# Nanobody variants against a FeoA-like protein

The target is a ferrous iron transporter FeoA-like domain-containing protein from a Planctomycetaceae bacterium. The site is made mostly of loops, with a few helix and strand residues, and the binder is a 123-residue nanobody.

Target sequence: MPVSDQLKPEDNIMPAPLSTFRSGQVVCESLTGEGPEVVRLKRMGICSGRRIDVIQTGDPMILGVVGTRLGISRKLASRVLVSLAETTATDPPPQ

Starting nanobody: QVQLQESGGGLVQPGGSLRLSCAASGFTIRDNLMNWVRQAPGEGREWVSSIFGDEGITYYADSVKGRFTIARDNVKNTLYLLMDSLKSDDTAVYYCARVPPDGDNTPRYTDSWGQGTQVTVSS

Structure prediction before any mutation:
């Protein structure tokens, strides 16, 4: 039996605040917080369903969004809840 | 030992309200990403809401925004989900779930679940 049936890889990956990610591709699930911060996030292209590359963690975090690199504070990133974009390579269109 | 016990489910008419509770023991809810997750019959699990951080930042799925409110009482170590304007497609078993923080690592796994509480919204 592969390890697959245990806890998480296929059925229990929870979204988590963007500020907790170190690298990789994620998808925005939700935004929270006060209106000006949410408006700024949306103007940067961060909205539900958006794919985000976490290029570099830190403060600021460096992200790739819609082909643009941008830095945001970790505090602002904590307003963004994300999930992993690739649960498991769907990547190569098979045939 | 880490334990989570949900309560407060029941049968309610559309437009009604319920408050779910999740009593936690063996850990401090303030120090963890706490979640509500639901599962309708024949469906996969659907994330509903989360609360995280010392300041209690809350997050909601689009399907419940404006209708549900997540809250926690750090003194009673209890998580709540206040559900208003319930619809039939909110019918599900609701679970509370803990995701421990991993510092700089990506949290990916729920390591503890409650037994669930049934919410049925019937017309």
């Amino acid at each position: 039996m592969p390890v697959s049936d245990q806890l998480k890889p296929e059925d229990n990956i929870m979204p988590a605040p963007l500020s907790t990610f170190r690298s990789g591709q994620v998808v925005c699930e939700s935004l929270t917080g006060e209106g000006p911060e949410v408006v700024r996030l949306k103007r940067m292209g961060i909205c539900s369903g958006r794919r985000i590359d976490v290029i570099q963690t830190g403060d600021p975090m460096i992200l790739g969004v819609v082909g643009t690199r941008l830095g945001i504070s970790r505090k602002l990133a904590s307003r963004v809840l994300v999930s992993l974009a690739e649960t498991t390579a769907t990547d190569p269109p098979p045939q | 030992q880490v334990q989570l016990q949900e309560s407060g489910g029941g049968l309610v008419q559309p437009g009604g309200s319920l408050r779910l509770s999740c009593a936690a023991s063996g850990f401090t809810i303030r120090d963890n990403l706490m979640n509500w997750v639901r599962q309708a019959p024949g469906e996969g699990r659907e994330w509903v809401s989360s609360i995280f951080g010392d300041e209690g930042i809350t997050y909601y799925a689009d399907s419940v925004k404006g209708r549900f409110t997540i809250a926690r009482d750090n003194v009673k170590n209890t998580l709540y989900l206040l559900m208003d304007s319930l619809k039939s497609d909110d019918t599900a078993v609701y679970y509370c779930a803990r995701v421990p923080p991993d510092g700089d690592n990506t949290p990916r796994y729920t390591d503890s679940w409650g037994q669930g509480t049934q919410v049925t919204v019937s017309s």

Numbering runs sequentially along each chain, not by an antibody scheme. At the start, the binder's CDR1 and CDR2 loops gather around target Pro17, while its framework meets target Met14, Pro15 and Leu81. All structures and binding outcomes here are computed, and none comes from an experiment. Each step edits the working design, the best variant so far, and is compared with it.

## L33I and R108G

Problem: What happens when CDR1 takes isoleucine for leucine and CDR3 takes glycine for arginine?

Solution: Predicted affinity rises, and both edits are kept. Ile33 holds the contact with target Pro17 but gives up Ala16. Arg108 only grazes the target, whereas Gly108 forms a backbone-to-backbone hydrogen bond with target Met14. As the pose shifts, target Met14 trades binder Val99 for Trp47, and binder Pro107 meets target Phe21. Glycine may let the backbones approach, though neither edit is tested alone.

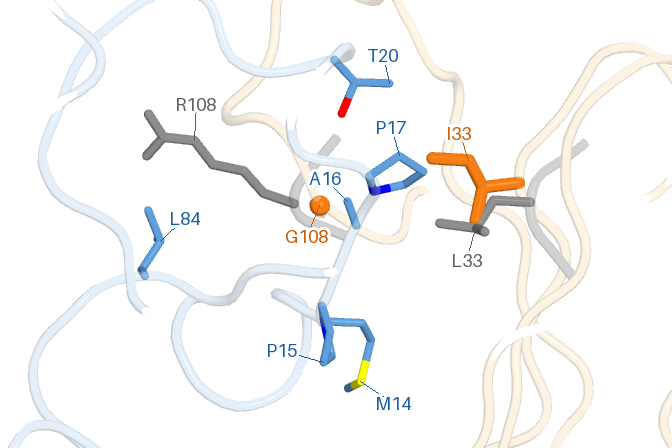
L33I and R108G near target Met14, Ala16 and Pro17, with old side chains gray, new ones orange and target residues blue. The close-ups each come from a single predicted structure, whose polar contacts are dashed; some don't hold up in repeat predictions, and the text doesn't count them.

## Y109R

Problem: How does arginine compare with tyrosine at this CDR3 position?

Solution: It raises predicted affinity and joins the working design. Tyr109 rests against target Asn12, while Arg109 lies against Ile13, perhaps because its long hydrocarbon stem suits that nonpolar neighbor. Binder Gly103 also gains a backbone hydrogen bond to target Arg22.

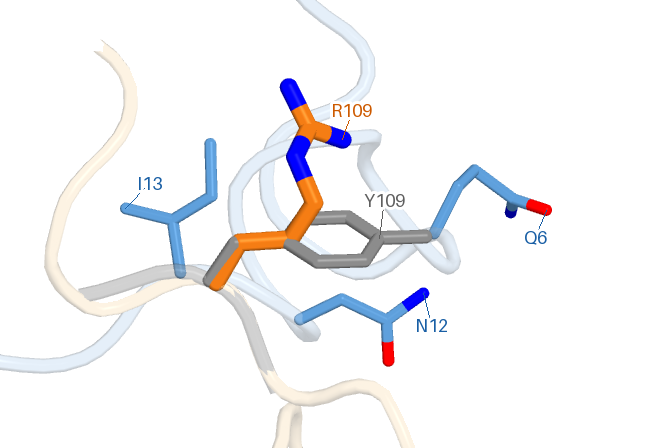
Y109R with target Gln6, Asn12 and Ile13.

## P107Y

Problem: What does an aromatic ring do in place of this CDR3 proline?

Solution: Predicted affinity falls, so proline stays. Pro107 packs against target Phe21, but the larger tyrosine only brushes target Ile13, Phe21 and Leu84. Proline's compact, rigid ring may fit this spot more closely.

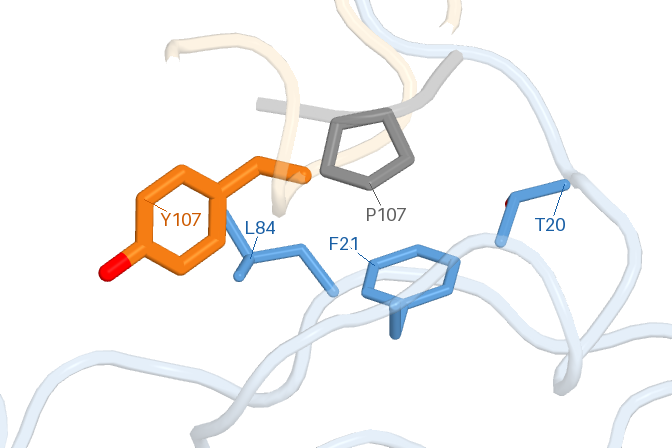
P107Y with target Thr20, Phe21 and Leu84.

## E55Y

Problem: Does trading a CDR2 glutamate for tyrosine matter?

Solution: The edit lowers predicted affinity and is dropped. Neither side chain touches the target consistently, so the contacts do not explain the result.

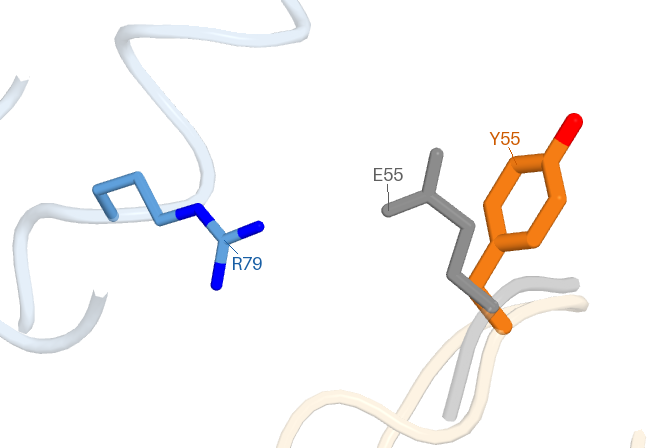
E55Y with target Arg79.

## I57L and P107Y

Problem: How does tyrosine at 107 fare alongside a leucine in CDR2?

Solution: The pair lowers predicted affinity, and neither edit is kept. Leu57 settles against target Ser78, which Ile57 only skims. Tyr107 now packs against target Leu84 as well as Phe21, but binder Gly103 loses its bond to target Arg22. Added packing evidently does not guarantee a gain.

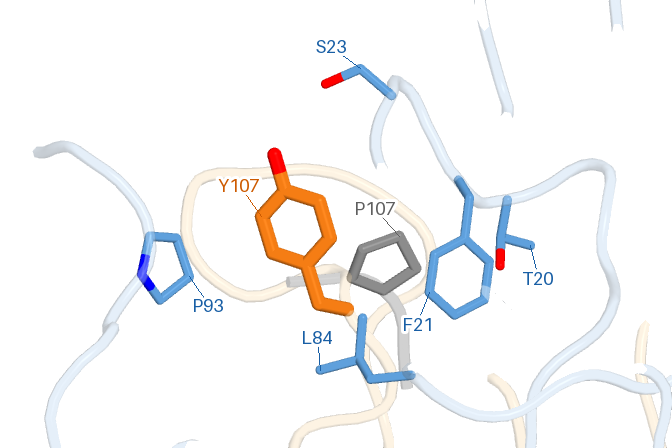
P107Y with target Thr20, Phe21, Ser23, Leu84 and Pro93.

## I33D

Problem: What follows from putting aspartate in CDR1?

Solution: Predicted affinity falls sharply. Ile33, which stays, lies against target Pro17 and Thr20 in the working design, while the variant cannot be placed reliably. A charge is probably costly to bury against this largely nonpolar patch.

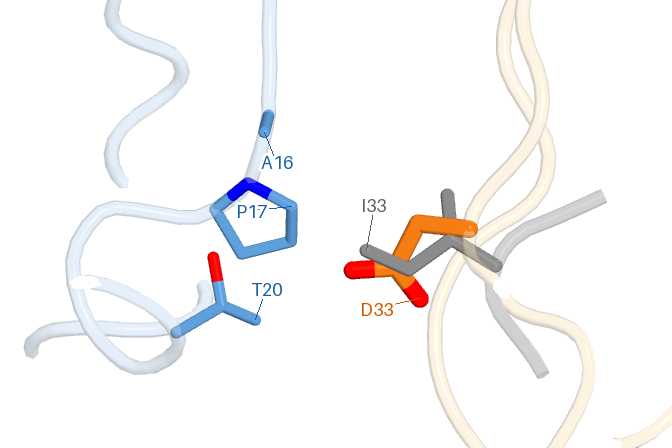
I33D with target Ala16, Pro17 and Thr20.

## P107N

Problem: How does a small polar side chain do at 107?

Solution: It brings a large fall in predicted affinity and is discarded. Where Pro107 sits against target Phe21, asparagine yields no dependable pose. Together with the tyrosine variants, this suggests that proline helps shape the loop as well as making contact.

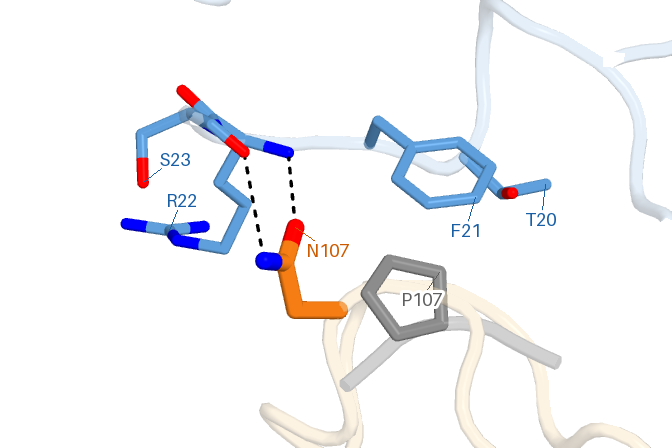
P107N with target Thr20, Phe21, Arg22 and Ser23.

## T58N

Problem: What if asparagine replaces threonine in CDR2?

Solution: Predicted affinity holds about level, and the working design keeps Thr58. Both residues bond to target Thr32 through their backbone, which may be why this swap matters little.

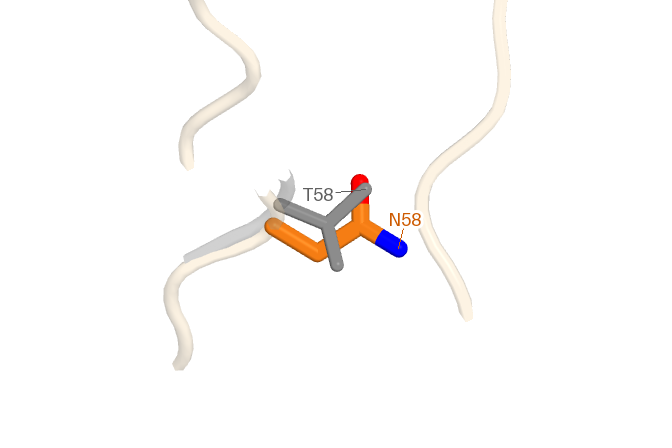
T58N, with no target residue near enough to draw.

## T106P

Problem: What is the effect of another proline beside binder Pro107?

Solution: Predicted affinity falls, and threonine remains. Thr106 has no stable contact at this stage, while Pro106 packs against target Ile13 and Leu84. These contacts do not account for the fall, though adjacent prolines might overconstrain the loop.

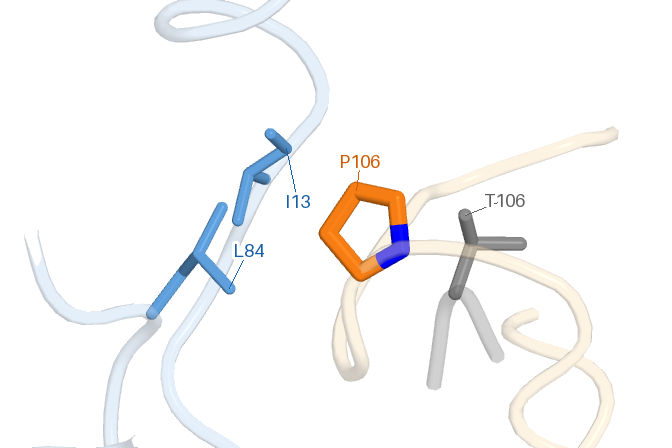
T106P with target Ile13 and Leu84.

## Y59Q

Problem: How does glutamine compare with tyrosine in CDR2?

Solution: A steep fall in predicted affinity rules it out. Tyr59 packs against target Pro17, Thr32 and Leu81 and hydrogen-bonds to the backbone of Ser78. The variant's placement is uncertain, plausibly because glutamine lacks the broad ring that spans these residues.

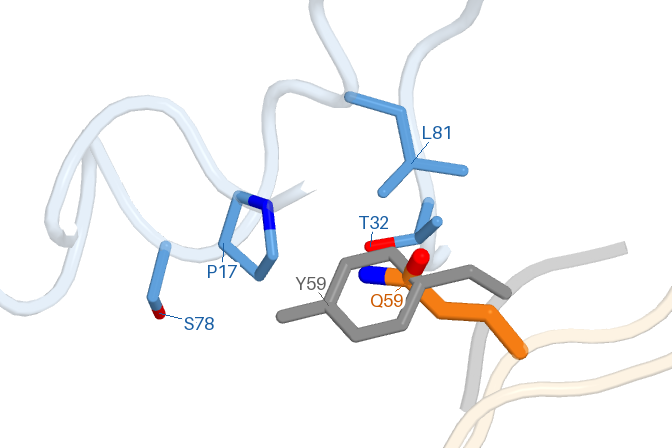
Y59Q with target Pro17, Thr32, Ser78 and Leu81.

## I57W and T110Q

Problem: What comes of pairing tryptophan in CDR2 with glutamine in CDR3?

Solution: Predicted affinity falls a long way, and both edits are dropped. Trp57 presses on target Thr32 and Arg79, which Ile57 hardly reaches. Gln110 keeps the backbone pairing with target Asn12 but exchanges threonine's other hydrogen bond and packing there for contact with Met14.

Binder Arg45 gains target Leu7, but binder Phe52 leaves target Thr20, and binder Gly103 and Trp113 lose their bonds to target Arg22 and Asn12, respectively. The fall cannot be assigned to either edit alone.

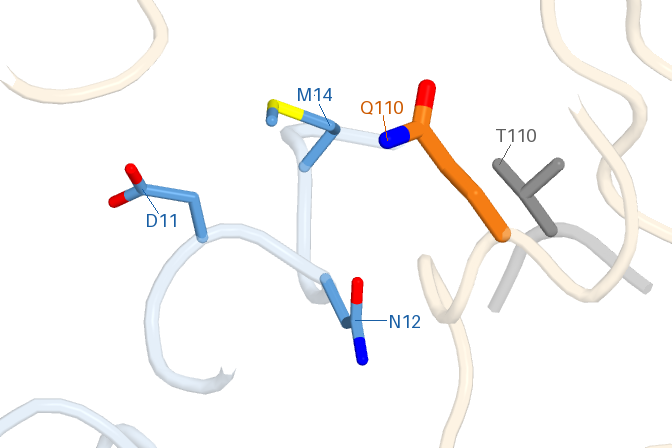
T110Q with target Asp11, Asn12 and Met14.

## Y59R and T110N

Problem: How does the design respond to arginine at 59 with asparagine at 110?

Solution: Its predicted affinity falls heavily, so the pair is set aside. The nanobody adopts a different pose, in which Arg59 forms a salt bridge with target Glu29 in place of tyrosine's contacts. Asn110 retains none of threonine's hold on target Asn12. The salt bridge apparently cannot offset these losses.

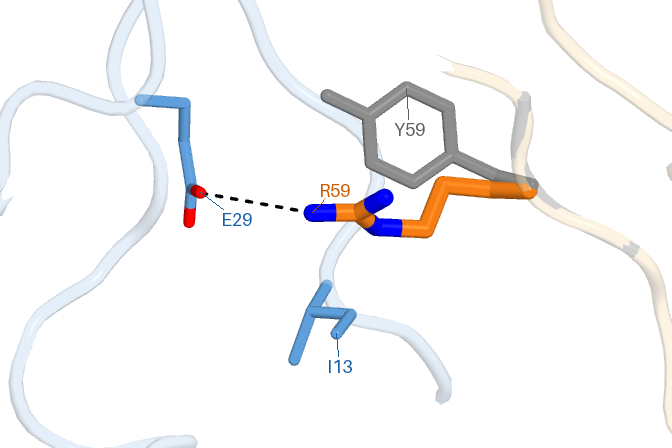
Y59R with target Ile13 and Glu29, the old binder laid onto the new pose.

## T58I and R109S

Problem: What do isoleucine at 58 and serine at 109 do together?

Solution: They lower predicted affinity greatly and are not kept. Thr58 bonds to target Thr32 and Arg109 leans on target Ile13, but the variant has no trustworthy pose to compare. Serine may be too short to reach that isoleucine, though either edit could be responsible.

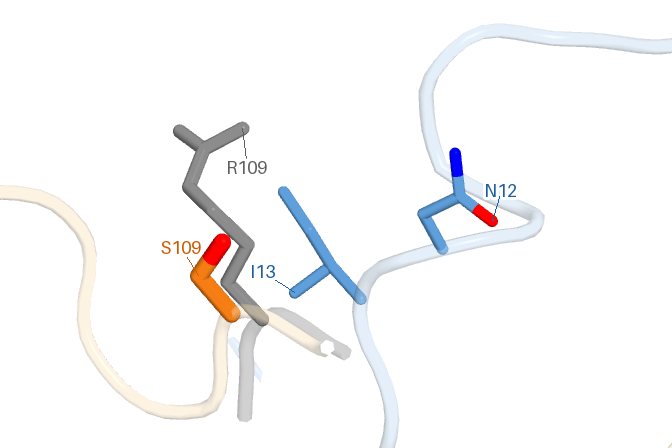
R109S with target Asn12 and Ile13, the variant laid onto the earlier design's pose.

## F52L

Problem: What changes when one hydrophobic CDR2 residue replaces another?

Solution: Predicted affinity falls steeply, and phenylalanine stays. Phe52 covers target Pro17 and Thr20, whereas the leucine variant finds no reliable placement. Aromatic rings often stack well on proline, so hydrophobicity alone may not suffice.

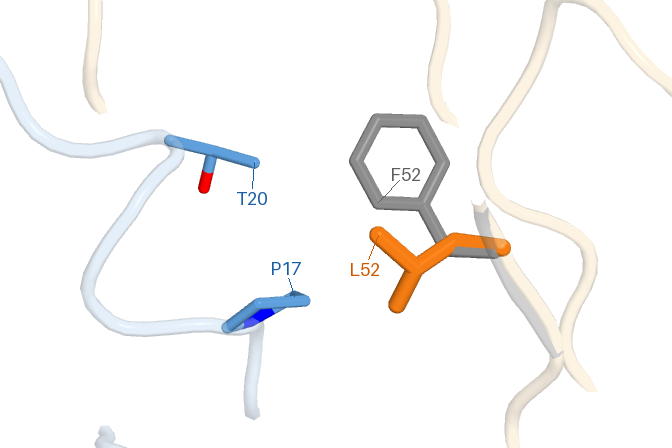
F52L with target Pro17 and Thr20, the variant laid onto the earlier design's pose.

## F52N and T110S

Problem: How do smaller polar residues fare at 52 and 110?

Solution: The result is a large fall in predicted affinity, and neither is adopted. Phe52 contacts target Pro17 and Thr20, and Thr110 holds target Asn12, but the variant's pose is too uncertain to read. Losing the ring is a plausible cause given F52L, although serine's share is unknown.

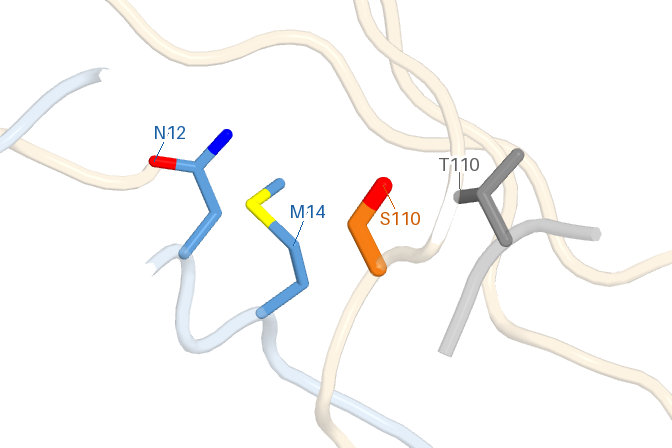
T110S with target Asn12 and Met14.

## G108L

Problem: What happens when position 108 takes a hydrophobic side chain?

Solution: Predicted affinity falls, leaving glycine in place. Leu108 reaches target Phe21 but lacks the backbone bond to Met14. The pose shifts, and binder Gly103 and Thr110 lose their bonds to target Arg22 and Asn12, respectively. Like arginine, leucine may hold the backbones apart.

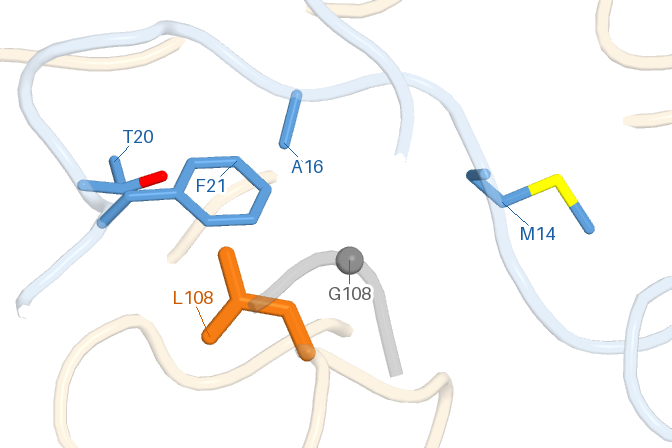
G108L with target Met14, Ala16, Thr20 and Phe21.

## T110V

Problem: What if a methyl group replaces the hydroxyl of binder Thr110?

Solution: Predicted affinity rises, and valine is kept. Val110 preserves the backbone pairing with target Asn12, gives up threonine's other contacts there, and packs against target Met14. Gln110 also reaches that methionine, in a pair that fares poorly, so valine's benefit may depend on being compact and nonpolar.

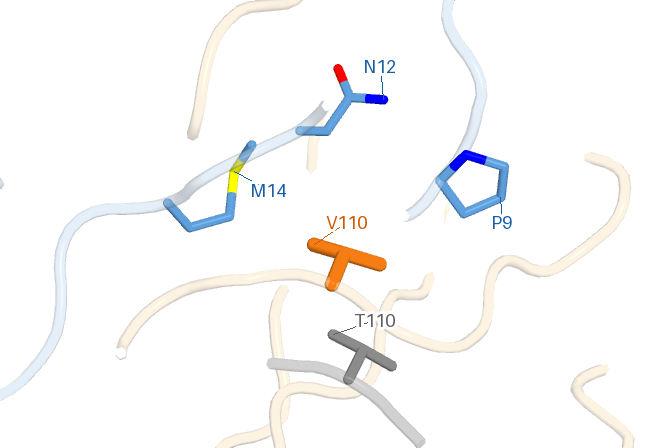
T110V with target Pro9, Asn12 and Met14.

## The resulting design

The best design of the series carries L33I, R108G, Y109R and T110V, and its predicted affinity is far above that of the start.

Final sequence: QVQLQESGGGLVQPGGSLRLSCAASGFTIRDNIMNWVRQAPGEGREWVSSIFGDEGITYYADSVKGRFTIARDNVKNTLYLLMDSLKSDDTAVYYCARVPPDGDNTPGRVDSWGQGTQVTVSS

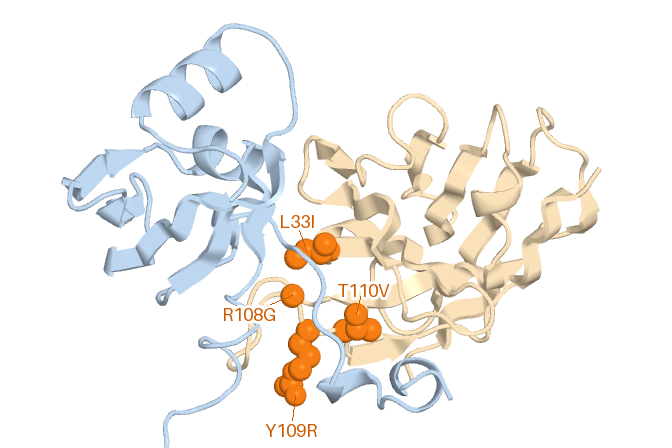
The final complex, with the target pale blue, the binder pale orange and side chains that differ from the start as orange spheres.

## What this target wants

The predictions favor nonpolar and aromatic cover around target Pro17, supplied by binder Ile33, Phe52 and Tyr59. Binder framework residues Val37 and Trp47 provide similar cover for target Met14.

In CDR3, they favor proline at 107 against target Phe21, glycine at 108 for backbone pairing with target Met14, and arginine over tyrosine at 109. At 110 they favor valine, which pairs with the backbone of target Asn12 while touching Met14.

The modelled results argue against aspartate at binder position 33, removing the rings at 52 or 59, replacing Pro107, or adding bulk at 108. Tyrosine at 55 and proline at 106 also lower predicted affinity. New contacts tend to fare poorly when they come at the expense of existing backbone hydrogen bonds.